# An antibody meets the strands and helices of a phage DUF1653 protein

The surface this antibody covers runs across the strands, helices and loops of a DUF1653 domain-containing protein from an unclassified Caudoviricetes phage. It mixes aromatic rings with basic, acidic and uncharged polar side chains.

Target sequence, possibly one domain of the full protein: MTNNPITTSRVLHYKPRNTNYRMLHHNVKIKSSDGSWELGCVYQDKDSGNIYTRPYSMFDIGNWEIVK

Starting antibody Fv: VH: EVQLQESGPSLVKPSQTLSLTCSVTGDSVTDNTWNWIRKFPGNKLEYMGYISLFGSTNYNPSLKSRISITRDTSKNQYYLQLNSVTTEDTATYYCARSGRDVGLAYWGQGTTLTVSS VL: DVLMTQTPLSLPVSLGDQASISCRSSQSLIDDFGDNALEWYLQKPGQSPKLLIYKASERASGVPDRFSGSGSGTDFTLKISRVEAEDLGVYYCFQYLNDKITFGAGTKLELK

A model of the two together, with the target as the first chain:
């Protein structure tokens, strides 16, 4: 994950849906179903206002563009 | 209402550069993703590439050495440039805007370009 | 590269027939949010392509309910319950996951 530039991003674009997200929090500890903790983020759809959380490992990088 | 219209030459000679313009009304070229598509004789569609709202581009790998997509925000236009054309580039060319959850929501009317000596 | 295989390439029908068109992807089209990045377009003679179905199964605005899309992952189907004259033309499936943006070869829906 140290080579994942999403971890320092402020705005993401999701290509398949043509949607844009503001990163609200980085380095969030997310509890996985196996009982372990994973690092992830909290982000918000700029249009709908919906808020999401996702482990960094669950980004399919080919679908995302880092805007800044 | 968003409208797109292609313009440019109808005939280009082999080895020359094809240049097309898409004129956009009812939206800004900085507010979405703008695409180029072409239809060959025989009804095959080929996706050529896009320019995003942030100015980033993505090109079909088969065209990557020859294609360029750019925009001019003051004229509200975006452009296709295809270098070193051959007769196999004869096609109807379309510009199209993406939509939310939709790849190609709004299409231009298309412009037919023939590559011939 | 994602290969999109569309069958049949030509589909002769009589008006009022049911029609079914298949599209198969060499890779899964399920995106990061669990939706399929798969669309169906119709191009009628002399017109630009027009969106019929997005997310594999959602009808675009103004598209009649005789059109339905189904499938998930790699196998997708477009069905027309009762073909009308305005439905004739070329149908394309289209996918845009991971910047591997590809059309199917097209299916010409034409009268017998």
């Amino acid at each position: 994950m140290t080579n994942n530039p999403i971890t320092t991003s402020r705005v993401l674009h999701y290509k398949p849906r043509n949607t844009n997200y503001r990163m609200l929090h980085h380095n969030v500890k997310i509890k996985s179903s196996d009982g372990s903790w994973e690092l992830g983020c909290v982000y918000q759809d700029k249009d709908s206002g919906n808020i999401y959380t996702r482990p960094y490992s669950m980004f399919d990088i080919g679908n995302w563009e880092i805007v800044k | 209402e968003v409208q797109l219209q292609e313009s440019g030459p109808s005939l280009v000679k082999p080895s020359q550069t094809l240049s097309l313009t898409c004129s956009v009304t009812g939206d800004s070229v900085t507010d979405n993703t703008w695409n180029w598509i072409r239809k060959f004789p025989g009804n095959k569609l080929e996706y050529m590439g896009y320019i995003s709202l942030f100015g980033s581009t993505n090109y079909n790998p088969s065209l990557k050495s020859r294609i360029s997509i750019t925009r001019d925000t003051s004229k509200n236009q975006y452009y296709l440039q295809l270098n070193s054309v051959t007769t196999e580039d004869t096609a109807t060319y379309y510009c199209a805007r993406s939509g939310r959850d939709v790849g190609l929501a709004y299409w231009g009317q298309g412009t037919t370009l023939t590559v011939s000596s | 590269d994602v290969l999109m295989t569309q069958t049949p390439l030509s589909l002769p029908v009589s008006l009022g027939d049911q029609a079914s068109i298949s599209c198969r992807s060499s890779q899964s089209l399920i995106d990061d949010f669990g939706d399929n990045a798969l669309e169906w377009y119709l191009q009628k003679p002399g017109q630009s392509p027009k969106l019929l179905i997005y997310k594999a199964s959602e009808r675009a605005s103004g598209v009649p309910d005789r059109f339905s899309g189904s499938g998930s992952g790699t196998d997708f189907t477009l069905k027309i319950s009762r073909v009308e004259a305005e439905d004739l033309g070329v149908y394309y499936c289209f996918q845009y996951l991971n910047d591997k943006i590809t059309f199917g070869a097209g299916t010409k829906l034409e009268l017998k």

Every structure and outcome here comes from prediction, and none from measurement. Antibody residues carry H: for the heavy chain or L: for the light chain, while target residues have no prefix. Numbering is sequential along each chain and follows no antibody scheme. Each round makes one change to the template, the best design so far, and is judged against it.

## The heavy chain's second and third loops

Q: Round 1 makes H:Y50D in CDR-H2. What comes of trading a ring for a short acid?

A: The change is predicted to be neutral, and the template stays. H:Tyr50 only grazes Lys15, and H:Asp50 makes no lasting contact with the target. An acid could in principle pair with that lysine, but no salt bridge appears, so little seems to be lost or gained.

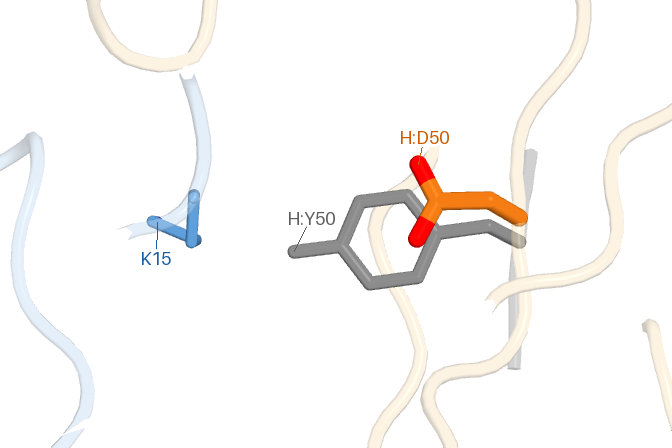
H:Y50D near Lys15, with the old side chain in gray, the new one in orange and the target in blue. The close-ups each come from a single predicted structure, whose polar contacts are dashed; the description keeps to bonds found in a majority of the models.

Q: How does H:R100T, in CDR-H3, fare in round 2?

A: Predicted affinity is lower. H:Arg100 lies against Thr19 and forms salt bridges with both Asp45 and Asp47. With threonine, the antibody cannot be placed reliably on the target. A short, neutral side chain probably lacks both the reach and the charge to serve that acidic pair.

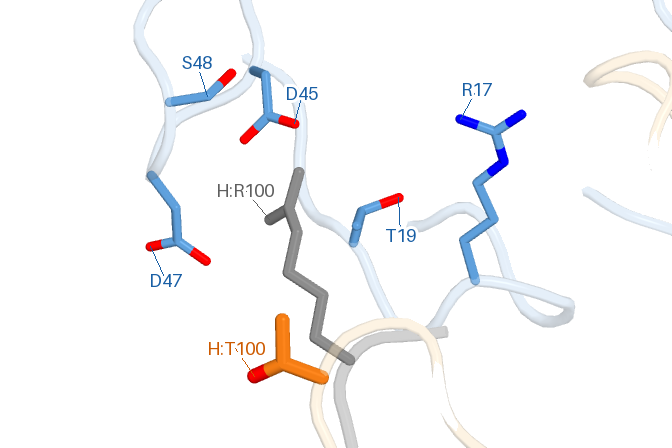
H:R100T laid onto the template's pose, with Arg17, Thr19, Asp45 and Asp47.

## The light chain's first loop

Q: Round 3 turns to CDR-L1. What does L:F33T do?

A: It is strongly disfavored by the calculation. L:Phe33 nestles among Tyr14, Arg17, Tyr21, Tyr52 and Trp64, a largely aromatic pocket that suits a flat, nonpolar ring. The variant yields no trustworthy model of the complex, plausibly because threonine leaves much of that pocket empty.

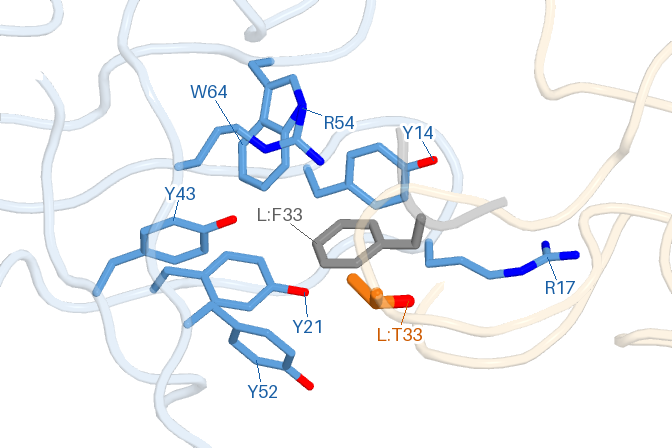
L:F33T among Tyr14, Arg17, Tyr21, Tyr52 and Trp64.

Q: And L:D32Y, next door, in round 4?

A: This comes out far behind in the prediction. L:Asp32 makes backbone hydrogen bonds with Tyr14 and Arg54, bonds to Asn63, Trp64 and the backbone of Asp60, and rests against Tyr14 and Trp64. It does all this despite the nearby negative charge of Asp60. No dependable binding arrangement emerges for tyrosine, whose ring is probably too bulky for such a close polar network.

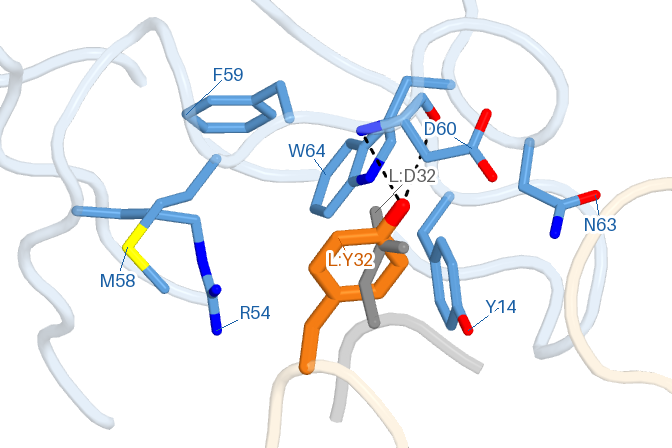
L:D32Y with Tyr14, Arg54, Asp60, Asn63 and Trp64.

## CDR-H2 and the light-chain loops

Q: Round 5 swaps a hydroxyl for an amide in CDR-H2. How does H:S52N compare?

A: Predicted affinity is higher, and the variant becomes the template. H:Ser52 scarcely reaches Glu65, whereas H:Asn52 hydrogen-bonds to it. The slightly longer side chain appears to bring a donor within range of the carboxylate.

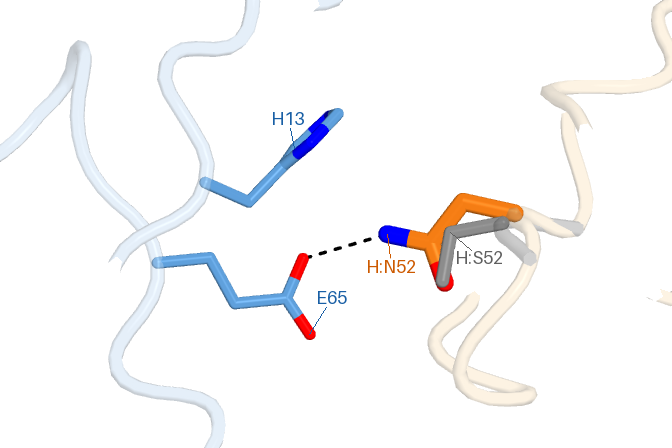
H:S52N beside His13 and Glu65.

Q: What happens in round 6, when L:Y96F removes a hydroxyl from CDR-L3?

A: The two designs come out about level in the prediction, so tyrosine stays. Either ring sits against Pro16, suggesting that the hydroxyl adds little. Elsewhere, H:Asp101 loses its packing with Arg17 and L:Asp32 with Asp60, at no evident cost.

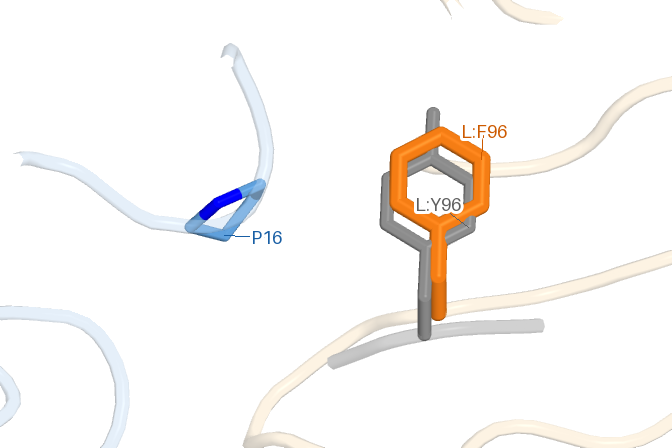
L:Y96F next to Pro16.

Q: Round 7 puts a ring into CDR-H2 with H:N52Y. What is the result?

A: The change is expected to hurt. Tyrosine gives up asparagine's hydrogen bond to Glu65, bonding instead to His13 and Asn20 while leaning on His13 and Glu65. L:Asn98 gains a bond to Asn63, but H:Phe54 comes off His13, and L:Asp32 loses packing with Asp60 and Trp64. The ring's new contacts seem to come at the expense of more useful ones.

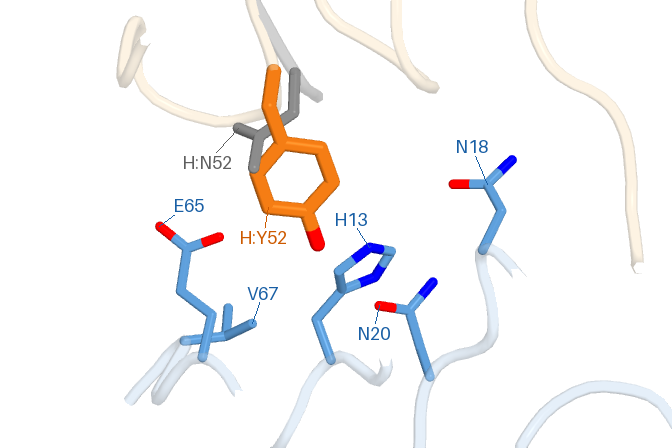
H:N52Y with His13, Asn20 and Glu65.

Q: In round 8, L:D32E lengthens a CDR-L1 acid by one carbon. How does it do?

A: The calculation disfavors it. Glutamate keeps most of aspartate's contacts, including the backbone bonds, but drops a further hydrogen bond to Tyr14. In CDR-L3, L:Asn98 loses its backbone bond to Asn63, and L:Asp99 loses both packing and its salt bridge with Lys15. H:Phe54 gains contact with Glu65, apparently too little to compensate. The charge is unchanged, so length is the likely problem.

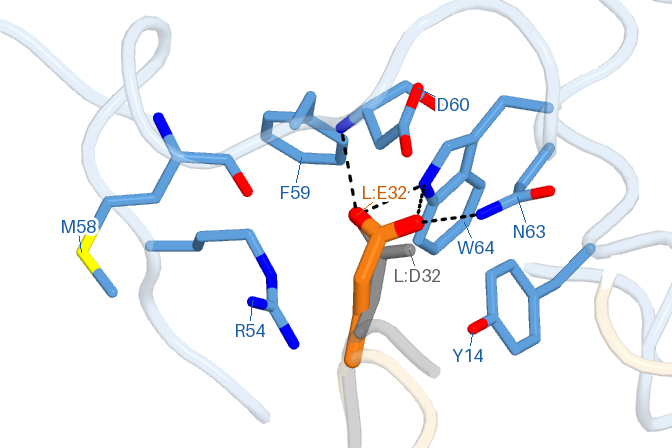
L:D32E amid Tyr14, Arg54, Asp60, Asn63 and Trp64.

Q: What about an acid in CDR-H2, with H:N52E in round 9?

A: Predicted affinity is much lower. H:Asn52 donates a hydrogen bond to Glu65, which a charged glutamate cannot do, and the two acids may also repel. That remains an inference, since the variant's placement on the target is uncertain.

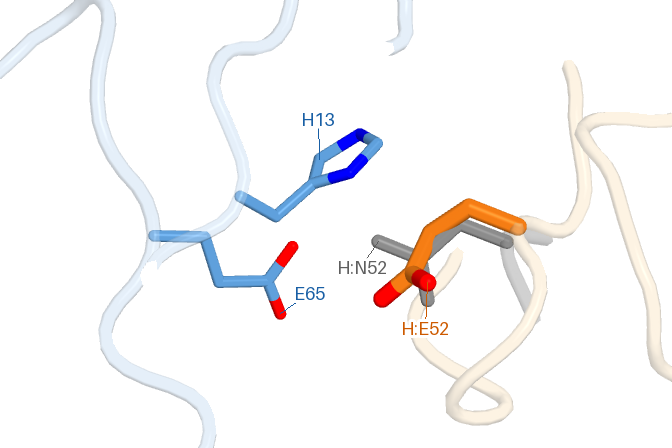
H:N52E near His13 and Glu65.

## CDR-H3 and the first loop of each chain

Q: Round 10 tries H:R100Y in CDR-H3. How does an aromatic side chain compare with arginine?

A: It is predicted to be strongly deleterious. The template's arginine touches Thr19 and bridges to Asp45 and Asp47, while the tyrosine variant settles into no convincing complex. A small and a large neutral residue have now both fallen behind, which points to positive charge as the important feature.

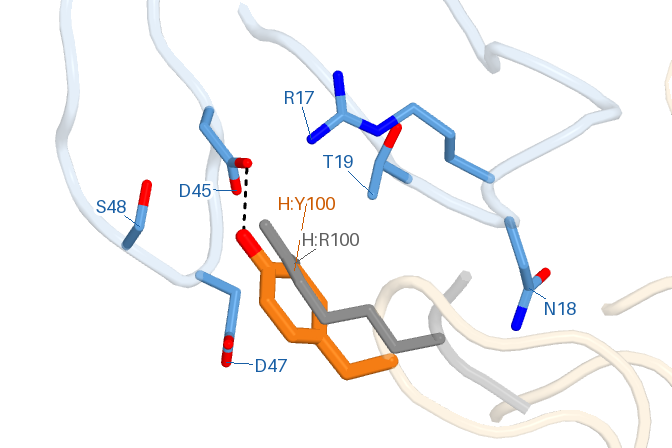
H:R100Y with Thr19, Asp45, Asp47 and their neighbors.

Q: What follows when H:T33S trims a methyl group from CDR-H1 in round 11?

A: The variant comes out behind in the prediction. In this template H:Thr33 only brushes Asn18, whereas serine hydrogen-bonds to it, and H:Arg100 adds packing with Asp47. However, L:Asp32 loses its bonds to Trp64 and the Asp60 backbone, along with its packing against Asp60. Those light-chain losses may outweigh the local gain.

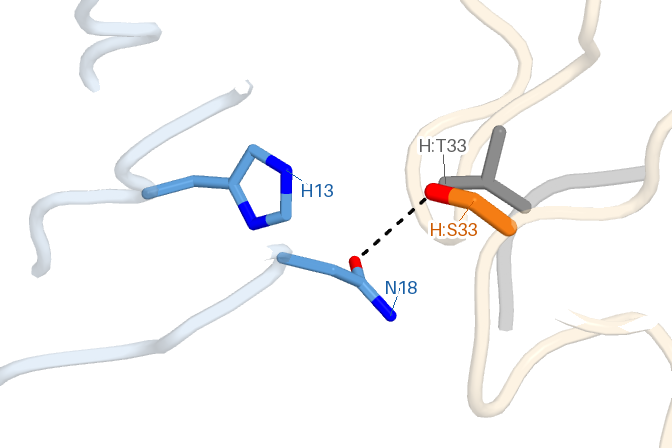
H:T33S beside His13 and Asn18.

Q: Round 12 exchanges one ring for another in CDR-L1. Where does L:F33H land?

A: It is expected to hurt a great deal. Histidine keeps phenylalanine's contacts with Tyr14, Tyr21, Tyr52 and Trp64, and adds a hydrogen bond to Tyr43. It loses Arg17, though, and L:Asp32 drops a bond to Tyr14. Together with the threonine result, this suggests that the pocket prefers a full-sized nonpolar ring to a smaller, more polar group.

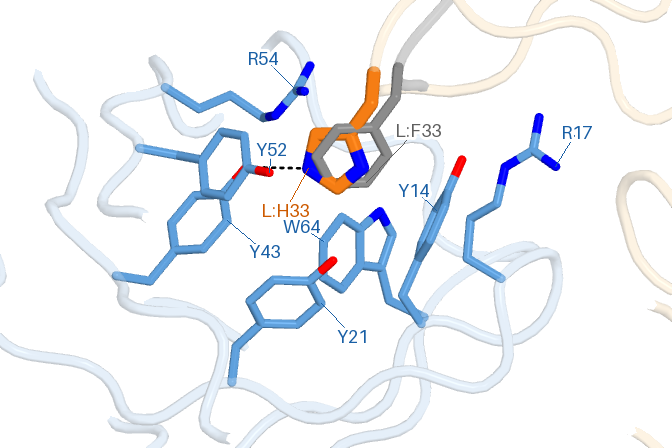
L:F33H among Tyr14, Arg17, Tyr21, Tyr43, Tyr52 and Trp64.

## CDR-H3 and the light chain's acidic residues

Q: In round 13, H:G103Y gives a CDR-H3 glycine a large side chain. What is the effect?

A: The calculation favors it, and it joins H:S52N in the template. Glycine has no stable contact with the target, while tyrosine lightly touches Lys15 and Pro16. L:Asn98 gains a hydrogen bond to Asp60, although H:Asp101 loses packing with Arg17 and L:Leu97 with Pro16. The ring may fill space or steady the loop, but these mixed contacts do not settle the reason.

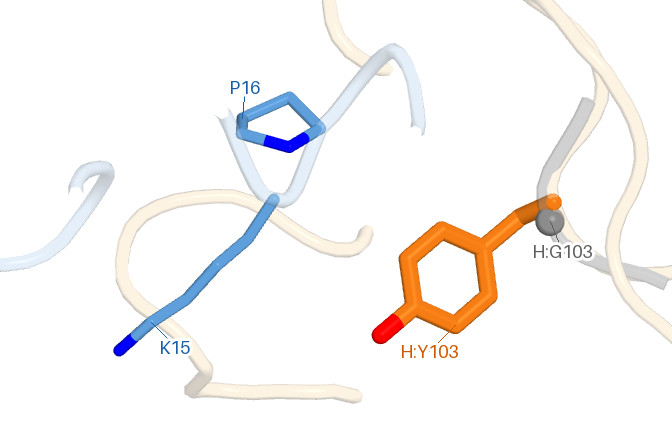
H:G103Y near Lys15 and Pro16.

Q: Round 14 applies L:D32E to this updated template. How does the CDR-L1 change fare here?

A: Predicted affinity is again lower. Glutamate once more preserves most of the network but misses one hydrogen bond to Tyr14. This time L:Asn98 loses its bond to Asp60 and its contact with Gly62. On both templates, then, the longer acid appears to unsettle CDR-L3.

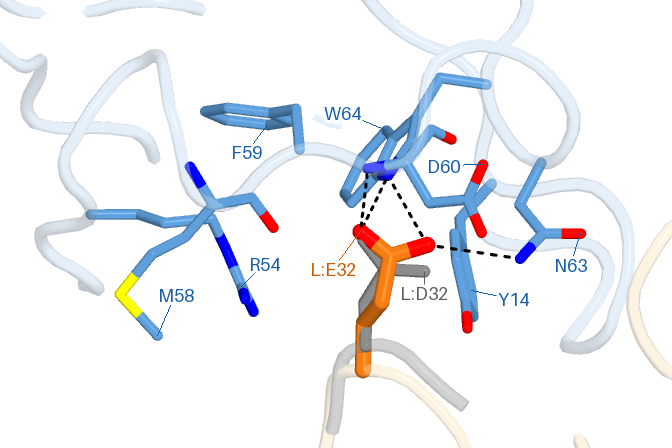
L:D32E on the updated template, with Tyr14, Arg54, Asp60, Asn63 and Trp64.

Q: What does H:A105G, near the end of CDR-H3, do in round 15?

A: It is predicted to be beneficial and is carried forward in the template. Neither alanine nor glycine holds a contact with the target, but H:Ser98 gains a backbone hydrogen bond to Asn18. The effect is probably indirect, with glycine's greater backbone freedom letting the loop sit differently.

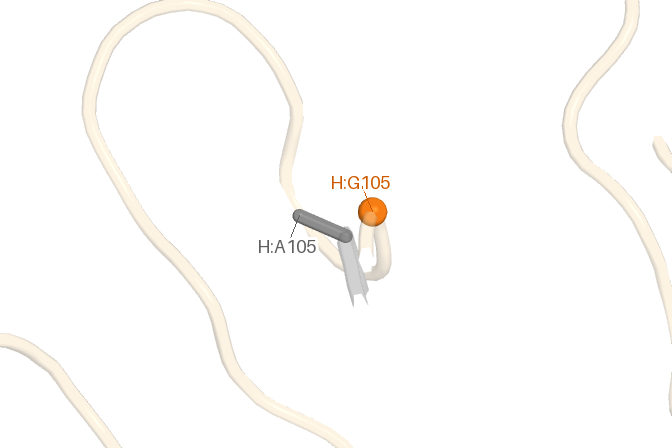
H:A105G, with no target residue close enough to be drawn.

Q: Round 16 places a glycine in CDR-L3. How does L:D99G turn out?

A: It is disfavored by the calculation. H-bonding and packing shift around the loop, but the clearest loss is local: L:Asp99 rests against Lys15 and forms a salt bridge with it, whereas glycine merely skims Gly62. L:Leu97 regains Pro16, and L:Asn98 trades one bond to Asn63 for another while losing Gly62. The missing charge pair is the simplest explanation.

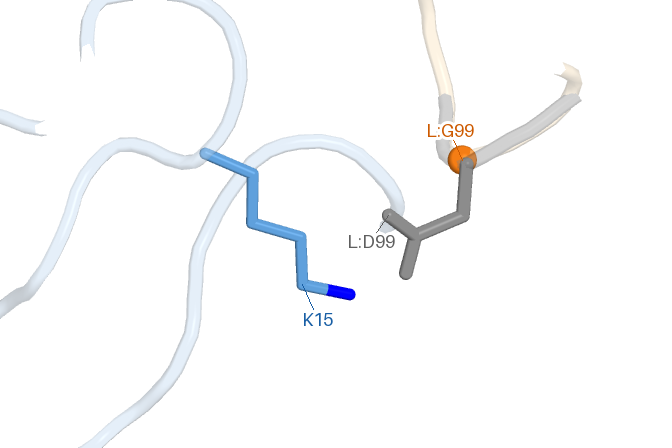
L:D99G beside Lys15.

Q: In round 17, H:Y103I replaces a CDR-H3 ring with a branched side chain. What happens?

A: The variant falls far behind in the prediction, and tyrosine stays. Both residues make only glancing contact with Lys15 and Pro16, but with isoleucine the backbone bond from H:Ser98 to Asn18 disappears. Branching close to the backbone may alter the loop's shape, although the contacts alone do not explain so large a drop.

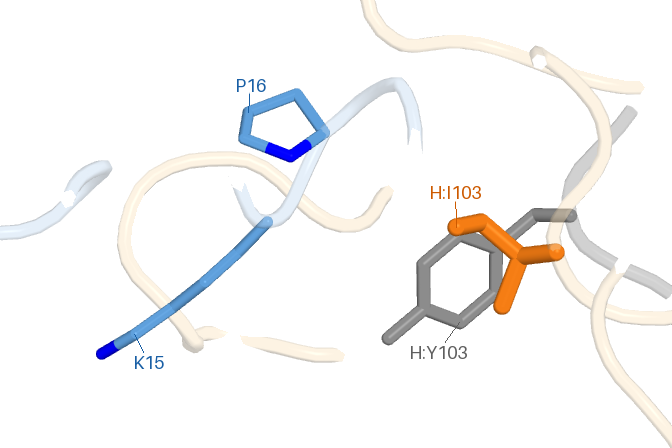
H:Y103I near Lys15 and Pro16.

## The whole interface

The best design carries H:S52N, H:G103Y and H:A105G. It comes out far ahead of the starting antibody in the prediction, and its interface is modelled with confidence.

Final sequence: VH: EVQLQESGPSLVKPSQTLSLTCSVTGDSVTDNTWNWIRKFPGNKLEYMGYINLFGSTNYNPSLKSRISITRDTSKNQYYLQLNSVTTEDTATYYCARSGRDVYLGYWGQGTTLTVSS VL: DVLMTQTPLSLPVSLGDQASISCRSSQSLIDDFGDNALEWYLQKPGQSPKLLIYKASERASGVPDRFSGSGSGTDFTLKISRVEAEDLGVYYCFQYLNDKITFGAGTKLELK

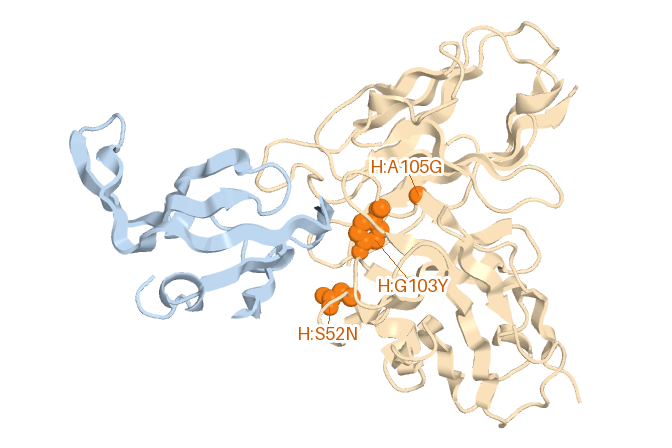
The final complex, with the target in pale blue, the antibody in pale orange and the side chains that differ from the start as orange spheres.

## What this target wants from a binder

On the light chain, the predictions favor a nonpolar aromatic ring at L:Phe33, filling the pocket formed by Tyr14, Arg17, Tyr21, Tyr43, Tyr52 and Trp64. Beside it they favor the short acid L:Asp32, whose hydrogen bonds reach Tyr14, Arg54, Asp60, Asn63 and Trp64. Another acid, L:Asp99, pairs with Lys15, while either tyrosine or phenylalanine serves at L:96 against Pro16.

On the heavy chain, they favor the long, positive H:Arg100 facing Asp45 and Asp47, and a compact hydrogen-bond donor, H:Asn52, facing Glu65. Threonine is preferred to serine at H:33. H:Tyr103 and H:Gly105 are expected to help despite little or no direct contact, possibly by shaping CDR-H3.

The calculations argue against removing the salt bridges at H:100 or L:99, putting a smaller polar residue at L:33, enlarging L:32, placing an acid or a bulky ring at H:52, and using isoleucine at H:103. A new hydrogen bond alone does not ensure higher predicted affinity on this surface: several changes gain one, lose established contacts elsewhere and come out behind.